Biochemist: The target is a baseplate assembly protein from Snodgrassella alvi: METTKPRKTTIITLQELKDKDAYRHDIWLFKKLFPSGEADYWDVIRRCILIRNFTLGDSLIACILTHIDFTLEPLVINKAPQEPVFVYPGEVIVNGDLDTADRIFVKRLDVKGKLTVRSDKDGRYGGISGDVEAYEINLNGGAIWGKATGKKINVTNRGIIFDDANKQS

The starting minibinder is: MESEEEQIKQLISIFDHFLYVVFRAIRKSKSGKSGREIARERLEKLVKLLLSKGFDEDIISVVEKL

Co-folded model of the target and the binder:
Amino acid sequence: METTKPRKTTIITLQELKDKDAYRHDIWLFKKLFPSGEADYWDVIRRCILIRNFTLGDSLIACILTHIDFTLEPLVINKAPQEPVFVYPGEVIVNGDLDTADRIFVKRLDVKGKLTVRSDKDGRYGGISGDVEAYEINLNGGAIWGKATGKKINVTNRGIIFDDANKQS
Amino acid sequence: MESEEEQIKQLISIFDHFLYVVFRAIRKSKSGKSGREIARERLEKLVKLLLSKGFDEDIISVVEKL
């Protein structure tokens, strides 16, 4: 039940976005979503997901988070995240296996056991945005957008490894 | 063969995730290339990958413009 993770949930302020040269549209949207000028970064992500399911422009809020360089401790988890989009701009360490059709935005994902990334019957296409290390990596659909490192890497069902020379057909 | 509706949903999910990847690449770039050039290069790579994996070219084109 308890996880080992950094205690800090980062409050994002409008002034920080301006200081970090966030795009003007992103600043405008932040003001609309959080009129106080402050929000917890988890709430920013959740709100962006709710309003931005189908357009490529809707991920601009995620880019705000990538413009802010948080220094975060590794997050250690024992279970797969139970969210359709999980964001942690640092390293996530999974003690065990992870099977997901969801989108995971991390700098690095370290899965101690077997990682499975898949598409599902609703047309979702799971993905890991950062670098991945695991004992075994299985793409059954799904994508790894960063570097993939593992003892076994199996790619089926139109799986994609975008940014790595580990080409499995 | 997957239905067109299934392919559209999958491609929307792929391109939504890809937009994040591109913006992150633009932010971290040290190459001196413009953001548009970085985006174009990565999009061309993605489209080639999608075609090689058997996604329908016409459906890719429609979703790409969204």

Where do they meet?

Structural biologist: The binder's first helix crosses the target's Arg103, Phe105 and Trp145, while its second lies by target Arg158 and Phe162. All structures and binding outcomes here are computed, not measured. We compare each mutant with the incumbent, the best design so far.

Biochemist: Take phenylalanine 15 to isoleucine with phenylalanine 23 to valine. Binder Phe15 has no steady contact, and binder Phe23 touches target Cys63. Does predicted binding improve?

Structural biologist: No, it declines sharply, with no reliable placement for the binder. Losing aromatic bulk may harm the interface or the fold, but neither mutation is isolated.

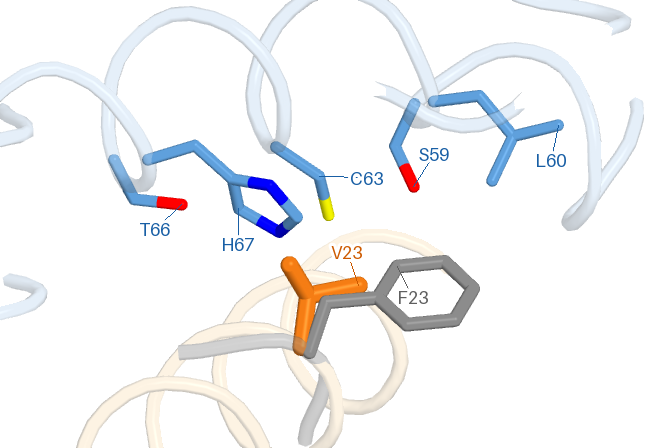
Phenylalanine 23 to valine, overlaid on the earlier pose near target Cys63, with the old side chain gray, the new orange and target residues blue. Dashes in these pictures mark polar contacts in a single prediction; the text goes by what most predictions agree on, which may be fewer bonds.

Biochemist: In the second helix, Lys53 touches target Arg158 and hydrogen-bonds with it and Gly159. Is lysine 53 to alanine predicted to bind more tightly or more loosely?

Structural biologist: More tightly, so it becomes the incumbent. Alanine keeps the Arg158 contact without those bonds, and binder Gln10 gains a hydrogen bond to that arginine. Removing a neighbouring positive charge probably helps.

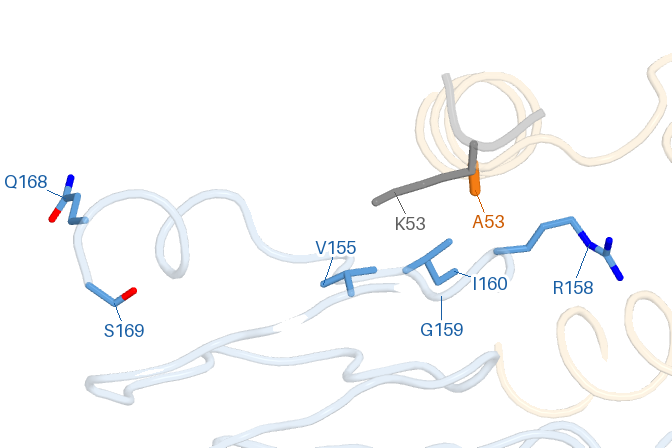
Lysine 53 to alanine, beside target Arg158 and Gly159.

Biochemist: Binder Lys9 touches target Gly123, and binder Phe18 rests on target Trp145. Does lysine 9 to leucine with phenylalanine 18 to histidine favour binding?

Structural biologist: The prediction strongly disfavours it and finds no convincing complex. A polar ring may suit the tryptophan poorly, though either mutation could be responsible.

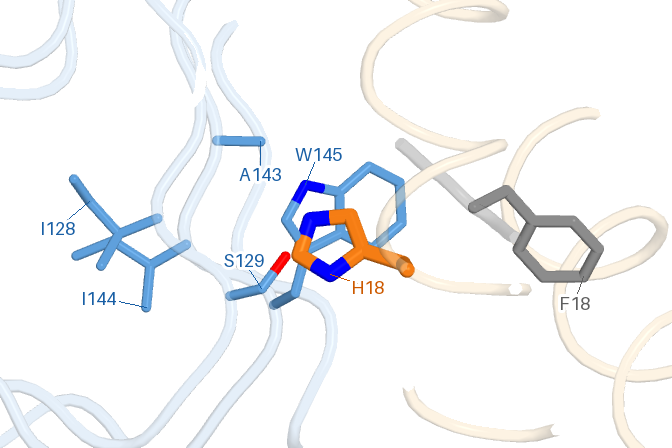
Phenylalanine 18 to histidine, overlaid on the earlier pose near target Trp145.

Biochemist: Binder His17 sits among target Arg103, Phe105, Gly127, Ser129 and Trp145, hydrogen-bonding to the last. Does histidine 17 to phenylalanine gain or lose affinity?

Structural biologist: It gains predicted affinity and is carried forward. The ring keeps most of those neighbours and adds target Gly126, while binder Ser13 gains hydrogen bonds to Arg103. This aromatic pocket seems to prefer a nonpolar occupant.

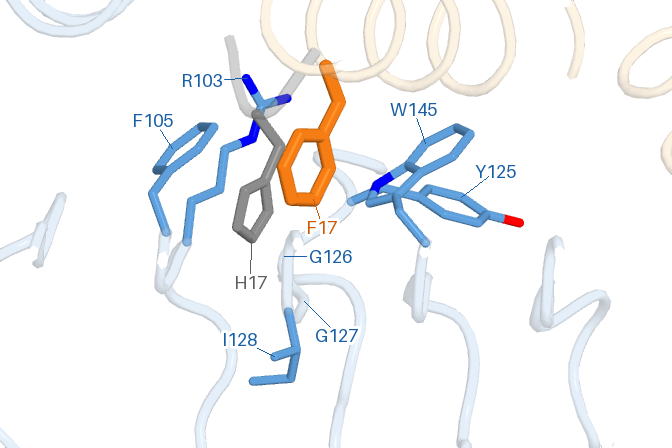
Histidine 17 to phenylalanine, among target Arg103, Phe105 and Trp145.

Biochemist: Binder Val21 also touches target Trp145. Evaluate valine 21 to leucine.

Structural biologist: Predicted affinity decreases. Leucine still meets the tryptophan, but binder Ser13 loses its hydrogen bond to target Tyr125. Branching farther from the backbone may nudge the helix aside.

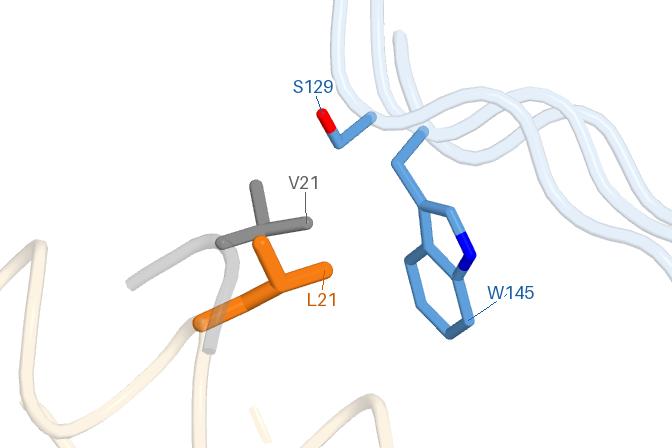
Valine 21 to leucine, beside target Ser129 and Trp145.

Biochemist: Does phenylalanine 18 to arginine, replacing that ring against target Trp145, improve binding?

Structural biologist: No, predicted binding falls steeply, and the binder cannot be placed with confidence. This mutation stands alone, suggesting that the position needs nonpolar packing and cannot bury a charge.

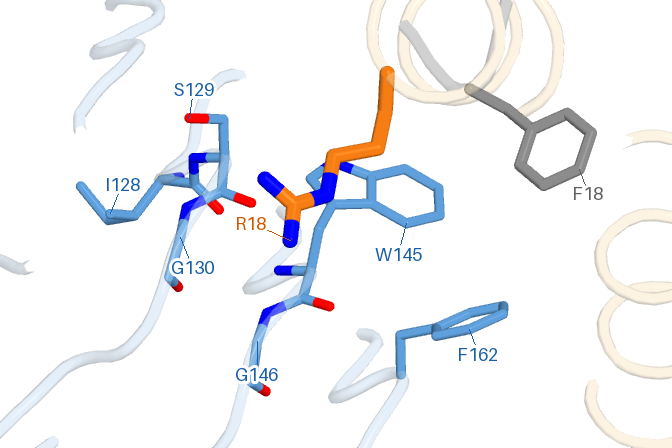
Phenylalanine 18 to arginine, overlaid on the earlier pose near target Trp145 and Phe162.

Biochemist: Binder Tyr20 touches target Asp58 and Phe105, and binder Leu46 touches target Trp145. Is tyrosine 20 to phenylalanine with leucine 46 to phenylalanine tighter or looser?

Structural biologist: Looser, as modelled. Phe20 meets target Ala62 and Phe105, and Phe46 adds target Phe162, but binder Glu2 loses its salt bridge to target Arg158. The binder may shift, though I cannot say which ring is responsible.

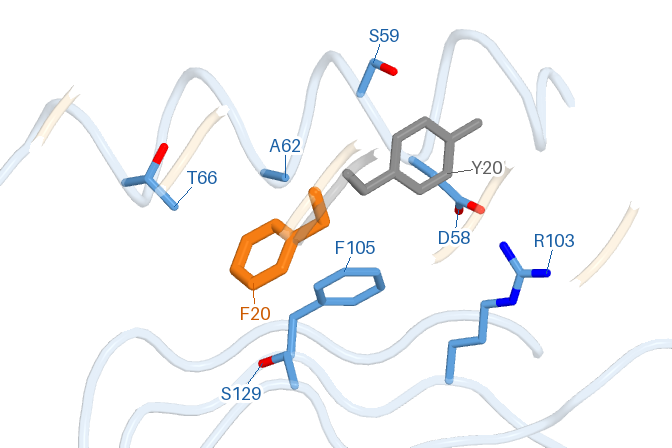
Tyrosine 20 to phenylalanine, near target Asp58, Ala62 and Phe105.

Biochemist: Binder Ala53 lies against target Arg158. Does alanine 53 to tyrosine favour binding?

Structural biologist: The prediction disfavours it. Tyrosine reaches target Gly159 and Ile160 and restores backbone hydrogen bonds, but binder Leu50 loses Ile160. Since alanine also beats lysine, a small residue seems to fit best.

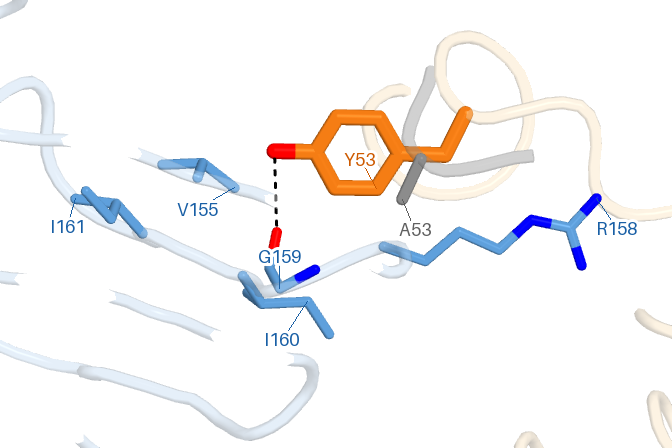
Alanine 53 to tyrosine, beside target Arg158, Gly159 and Ile160.

Biochemist: Binder Leu49 leans on target Phe162. Does leucine 49 to glutamate gain or lose affinity?

Structural biologist: It loses predicted affinity. Glutamate only grazes target Ile160, Ile161 and Phe162, a greasy stretch that probably offers little return for stripping water from a carboxylate.

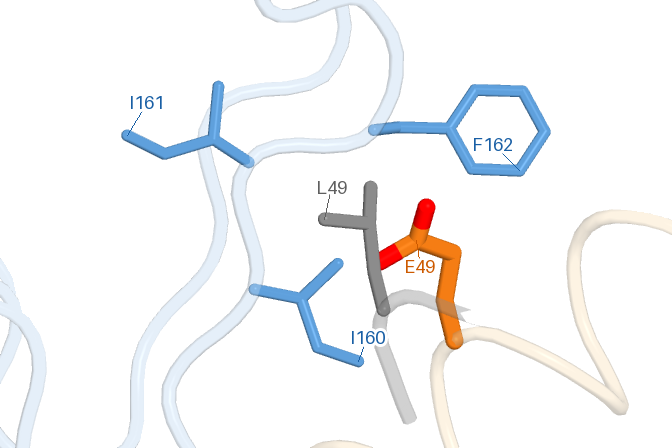
Leucine 49 to glutamate, near target Ile160, Ile161 and Phe162.

Biochemist: Evaluate leucine 46 to alanine, where the binder's leucine meets target Trp145.

Structural biologist: Computed affinity decreases greatly. Alanine scarcely reaches target Trp145 or Phe162, probably leaving a hollow in the hydrophobic centre of the interface.

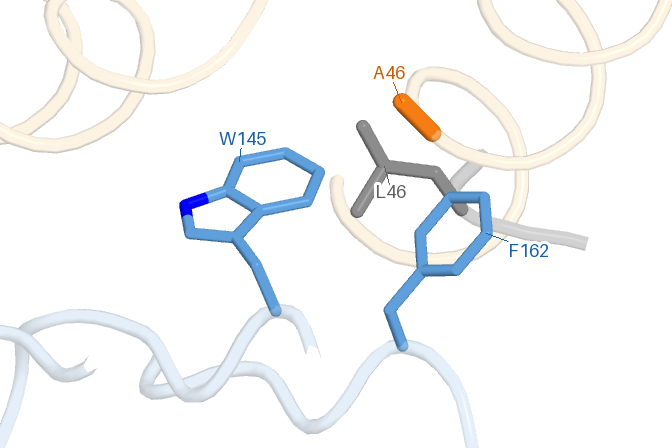
Leucine 46 to alanine, facing target Trp145 and Phe162.

Biochemist: Binder Arg24 touches target Thr66. Does arginine 24 to phenylalanine improve binding?

Structural biologist: No, predicted binding declines, although the ring finds target Leu65 and Phe105. The contacts do not explain it well; perhaps a rigid ring is awkward here.

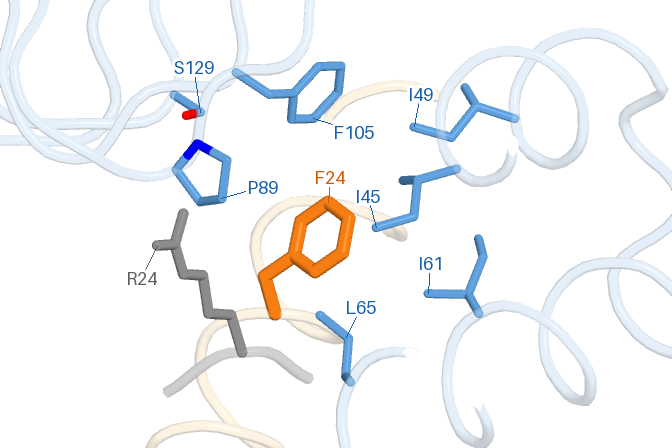
Arginine 24 to phenylalanine, near target Leu65 and Phe105.

Biochemist: Back to binder Val21, against target Trp145. Is valine 21 to methionine tighter or looser?

Structural biologist: Neither; it is predicted to bind about as well, so valine stays. Methionine keeps the tryptophan and adds target Ser129. Its unbranched, flexible chain may adapt where leucine cannot.

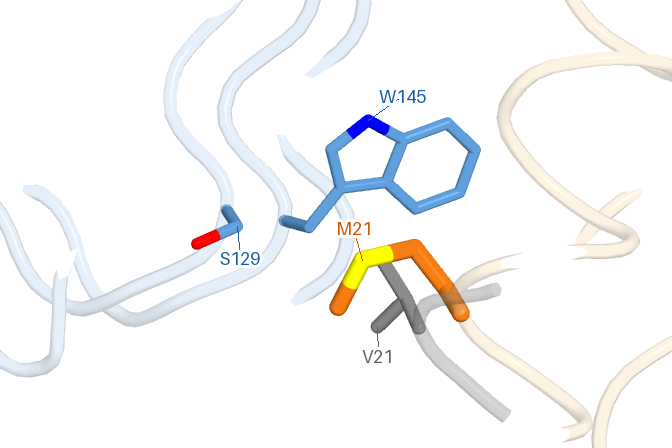
Valine 21 to methionine, beside target Ser129 and Trp145.

Biochemist: Binder Arg42 rests against target Phe162. Does arginine 42 to leucine favour or disfavour binding?

Structural biologist: Neither, by prediction, and the incumbent stands. Leucine touches the same ring, so the charge seems dispensable.

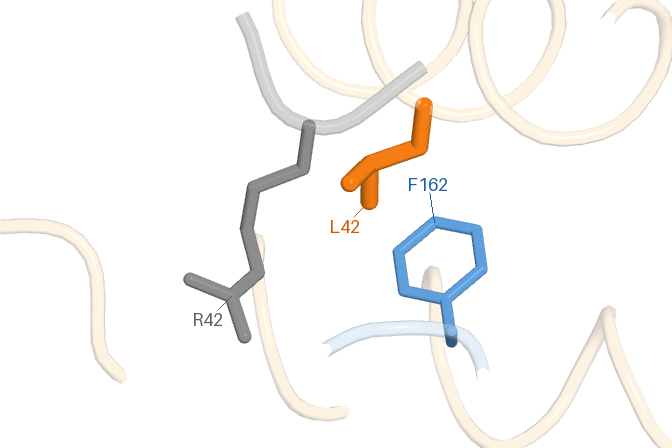
Arginine 42 to leucine, beside target Phe162.

Biochemist: Binder Ile14 touches target Tyr125, and binder Phe18 touches target Trp145. Does isoleucine 14 to leucine with phenylalanine 18 to tryptophan gain or lose affinity?

Structural biologist: It loses predicted affinity. Leu14 trades Tyr125 for Trp145, while Trp18 meets both Trp145 and target Phe162. They may crowd one another, but their effects cannot be separated.

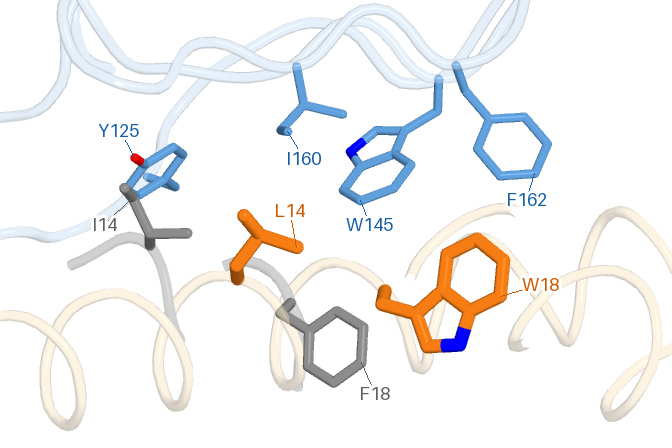
Isoleucine 14 to leucine and phenylalanine 18 to tryptophan, near target Tyr125, Trp145 and Phe162.

Biochemist: Binder Ser13 touches target Arg124 and hydrogen-bonds to target Arg103 and the Tyr125 backbone. Evaluate serine 13 to proline.

Structural biologist: Predicted affinity drops heavily. Proline merely rests against Tyr125, and those bonds vanish. Losing the hydroxyl probably matters, and proline may also distort the helix here.

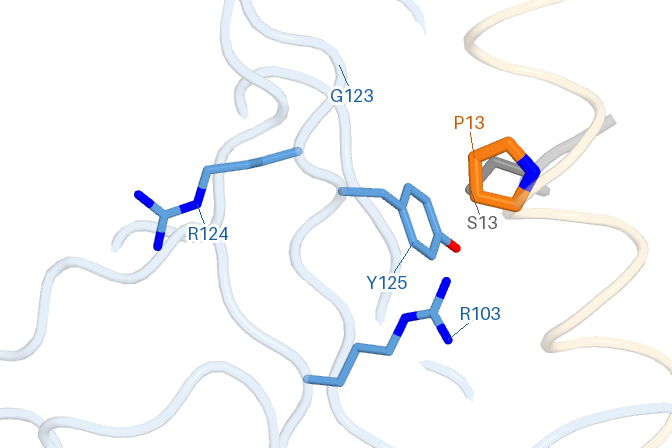
Serine 13 to proline, near target Arg103, Arg124 and Tyr125.

Biochemist: Does arginine 24 to glutamate, reversing the charge beside target Thr66, improve binding?

Structural biologist: No, predicted binding is on a par, so arginine stays. Glutamate just brushes target Ile61. Either charge seems acceptable, as though the position mainly suits a flexible polar residue.

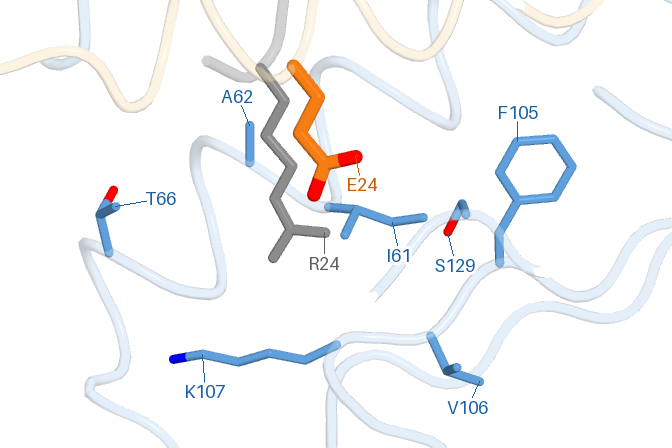
Arginine 24 to glutamate, near target Ile61 and Thr66.

Biochemist: Binder Arg27 hydrogen-bonds to target Tyr23 and His67. Binder Lys45 bonds to target Phe162's backbone and forms a salt bridge with target Asp163. Is arginine 27 to lysine with lysine 45 to glutamate tighter or looser?

Structural biologist: Much looser, in the prediction. Lys27 touches target Thr66 and His67 without hydrogen bonds, and Glu45 pairs with target Lys167 in place of the old polar partners. Either loss could account for it.

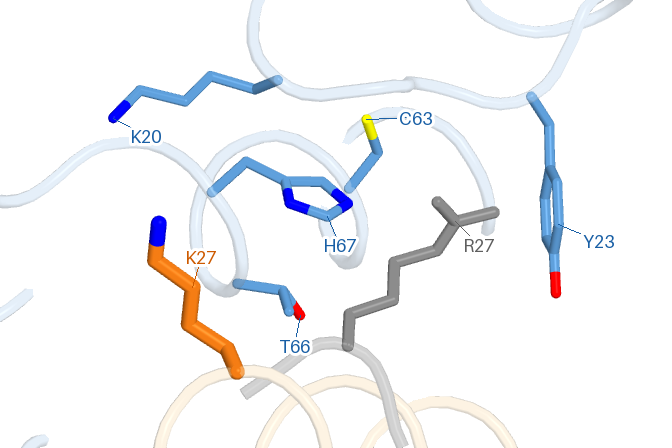
Arginine 27 to lysine, near target Tyr23, Thr66 and His67.

Biochemist: Binder Tyr20 touches target Asp58 and Phe105, and binder Arg42 touches target Phe162. Does tyrosine 20 to proline with arginine 42 to tyrosine favour binding?

Structural biologist: The prediction favours it, making this the incumbent. Pro20 meets target Ala62 and Phe105, Tyr42 lies against Phe162, and binder Ile14 and Leu49 gain target Trp145 and Ile160, respectively. A compact proline could let the helix settle, despite its usual helical cost, or the aromatic pairing could help. Neither is isolated.

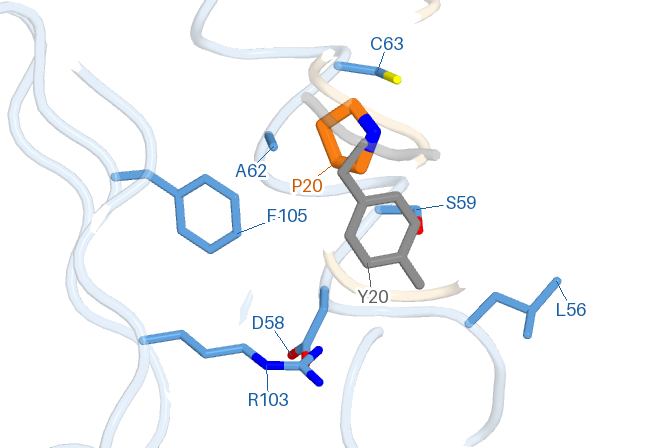
Tyrosine 20 to proline, near target Asp58, Ala62 and Phe105.

Biochemist: Binder Val21 and Leu46 both touch target Trp145. Does valine 21 to asparagine with leucine 46 to arginine gain or lose affinity?

Structural biologist: It loses a great deal of predicted affinity, and no dependable binding arrangement emerges. Both mutations put polar groups into hydrophobic packing, so either or both may be responsible.

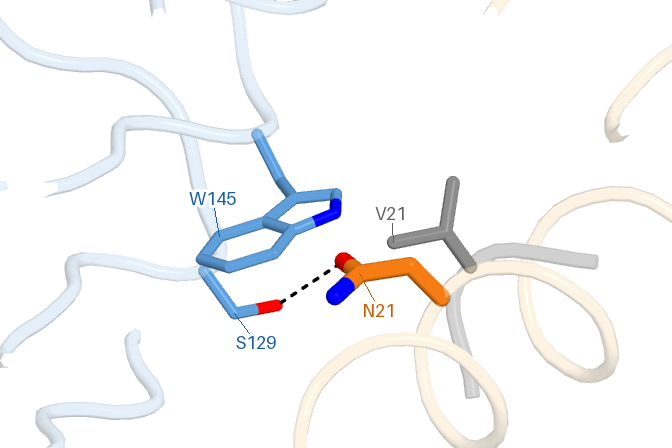
Valine 21 to asparagine, overlaid on the earlier pose near target Ser129 and Trp145.

Biochemist: Which design is best overall?

Structural biologist: The one combining lysine 53 to alanine, histidine 17 to phenylalanine, tyrosine 20 to proline and arginine 42 to tyrosine. It is predicted to bind far better than the start, with a confidently modelled interface.

Its sequence is: MESEEEQIKQLISIFDFFLPVVFRAIRKSKSGKSGREIAREYLEKLVKLLLSAGFDEDIISVVEKL

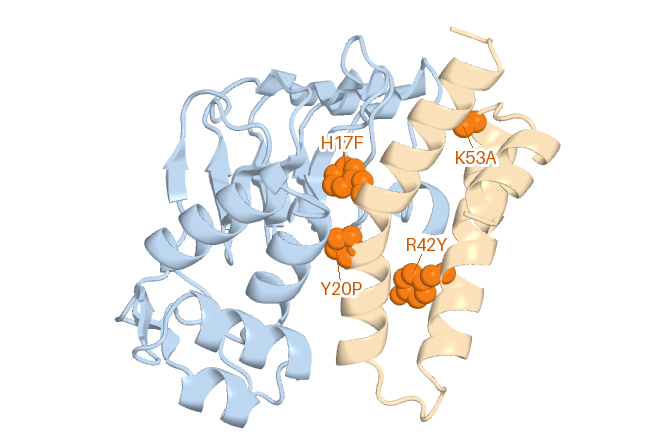
The whole final complex, with the target pale blue, the binder pale orange and the side chains that differ from the start as orange spheres.

Biochemist: So what does this target want from a binder?

Structural biologist: The predictions favour a close-fitting hydrophobic cover for target Trp145 and Phe162, supplied by binder Phe18, Leu46, Leu49 and valine or methionine at 21. They favour phenylalanine at binder position 17, between target Arg103, Phe105 and Trp145, with binder Ser13 hydrogen-bonding nearby and a small residue at 53 beside target Arg158. Binder Pro20 and Tyr42 are supported only as a pair, as is keeping binder Arg27 and Lys45.

On the binder, the predictions argue against charge at 18 or 49, shrinking Leu46, proline at 13, leucine at 21, and bulky rings at 24 or 53, even when those rings add contacts.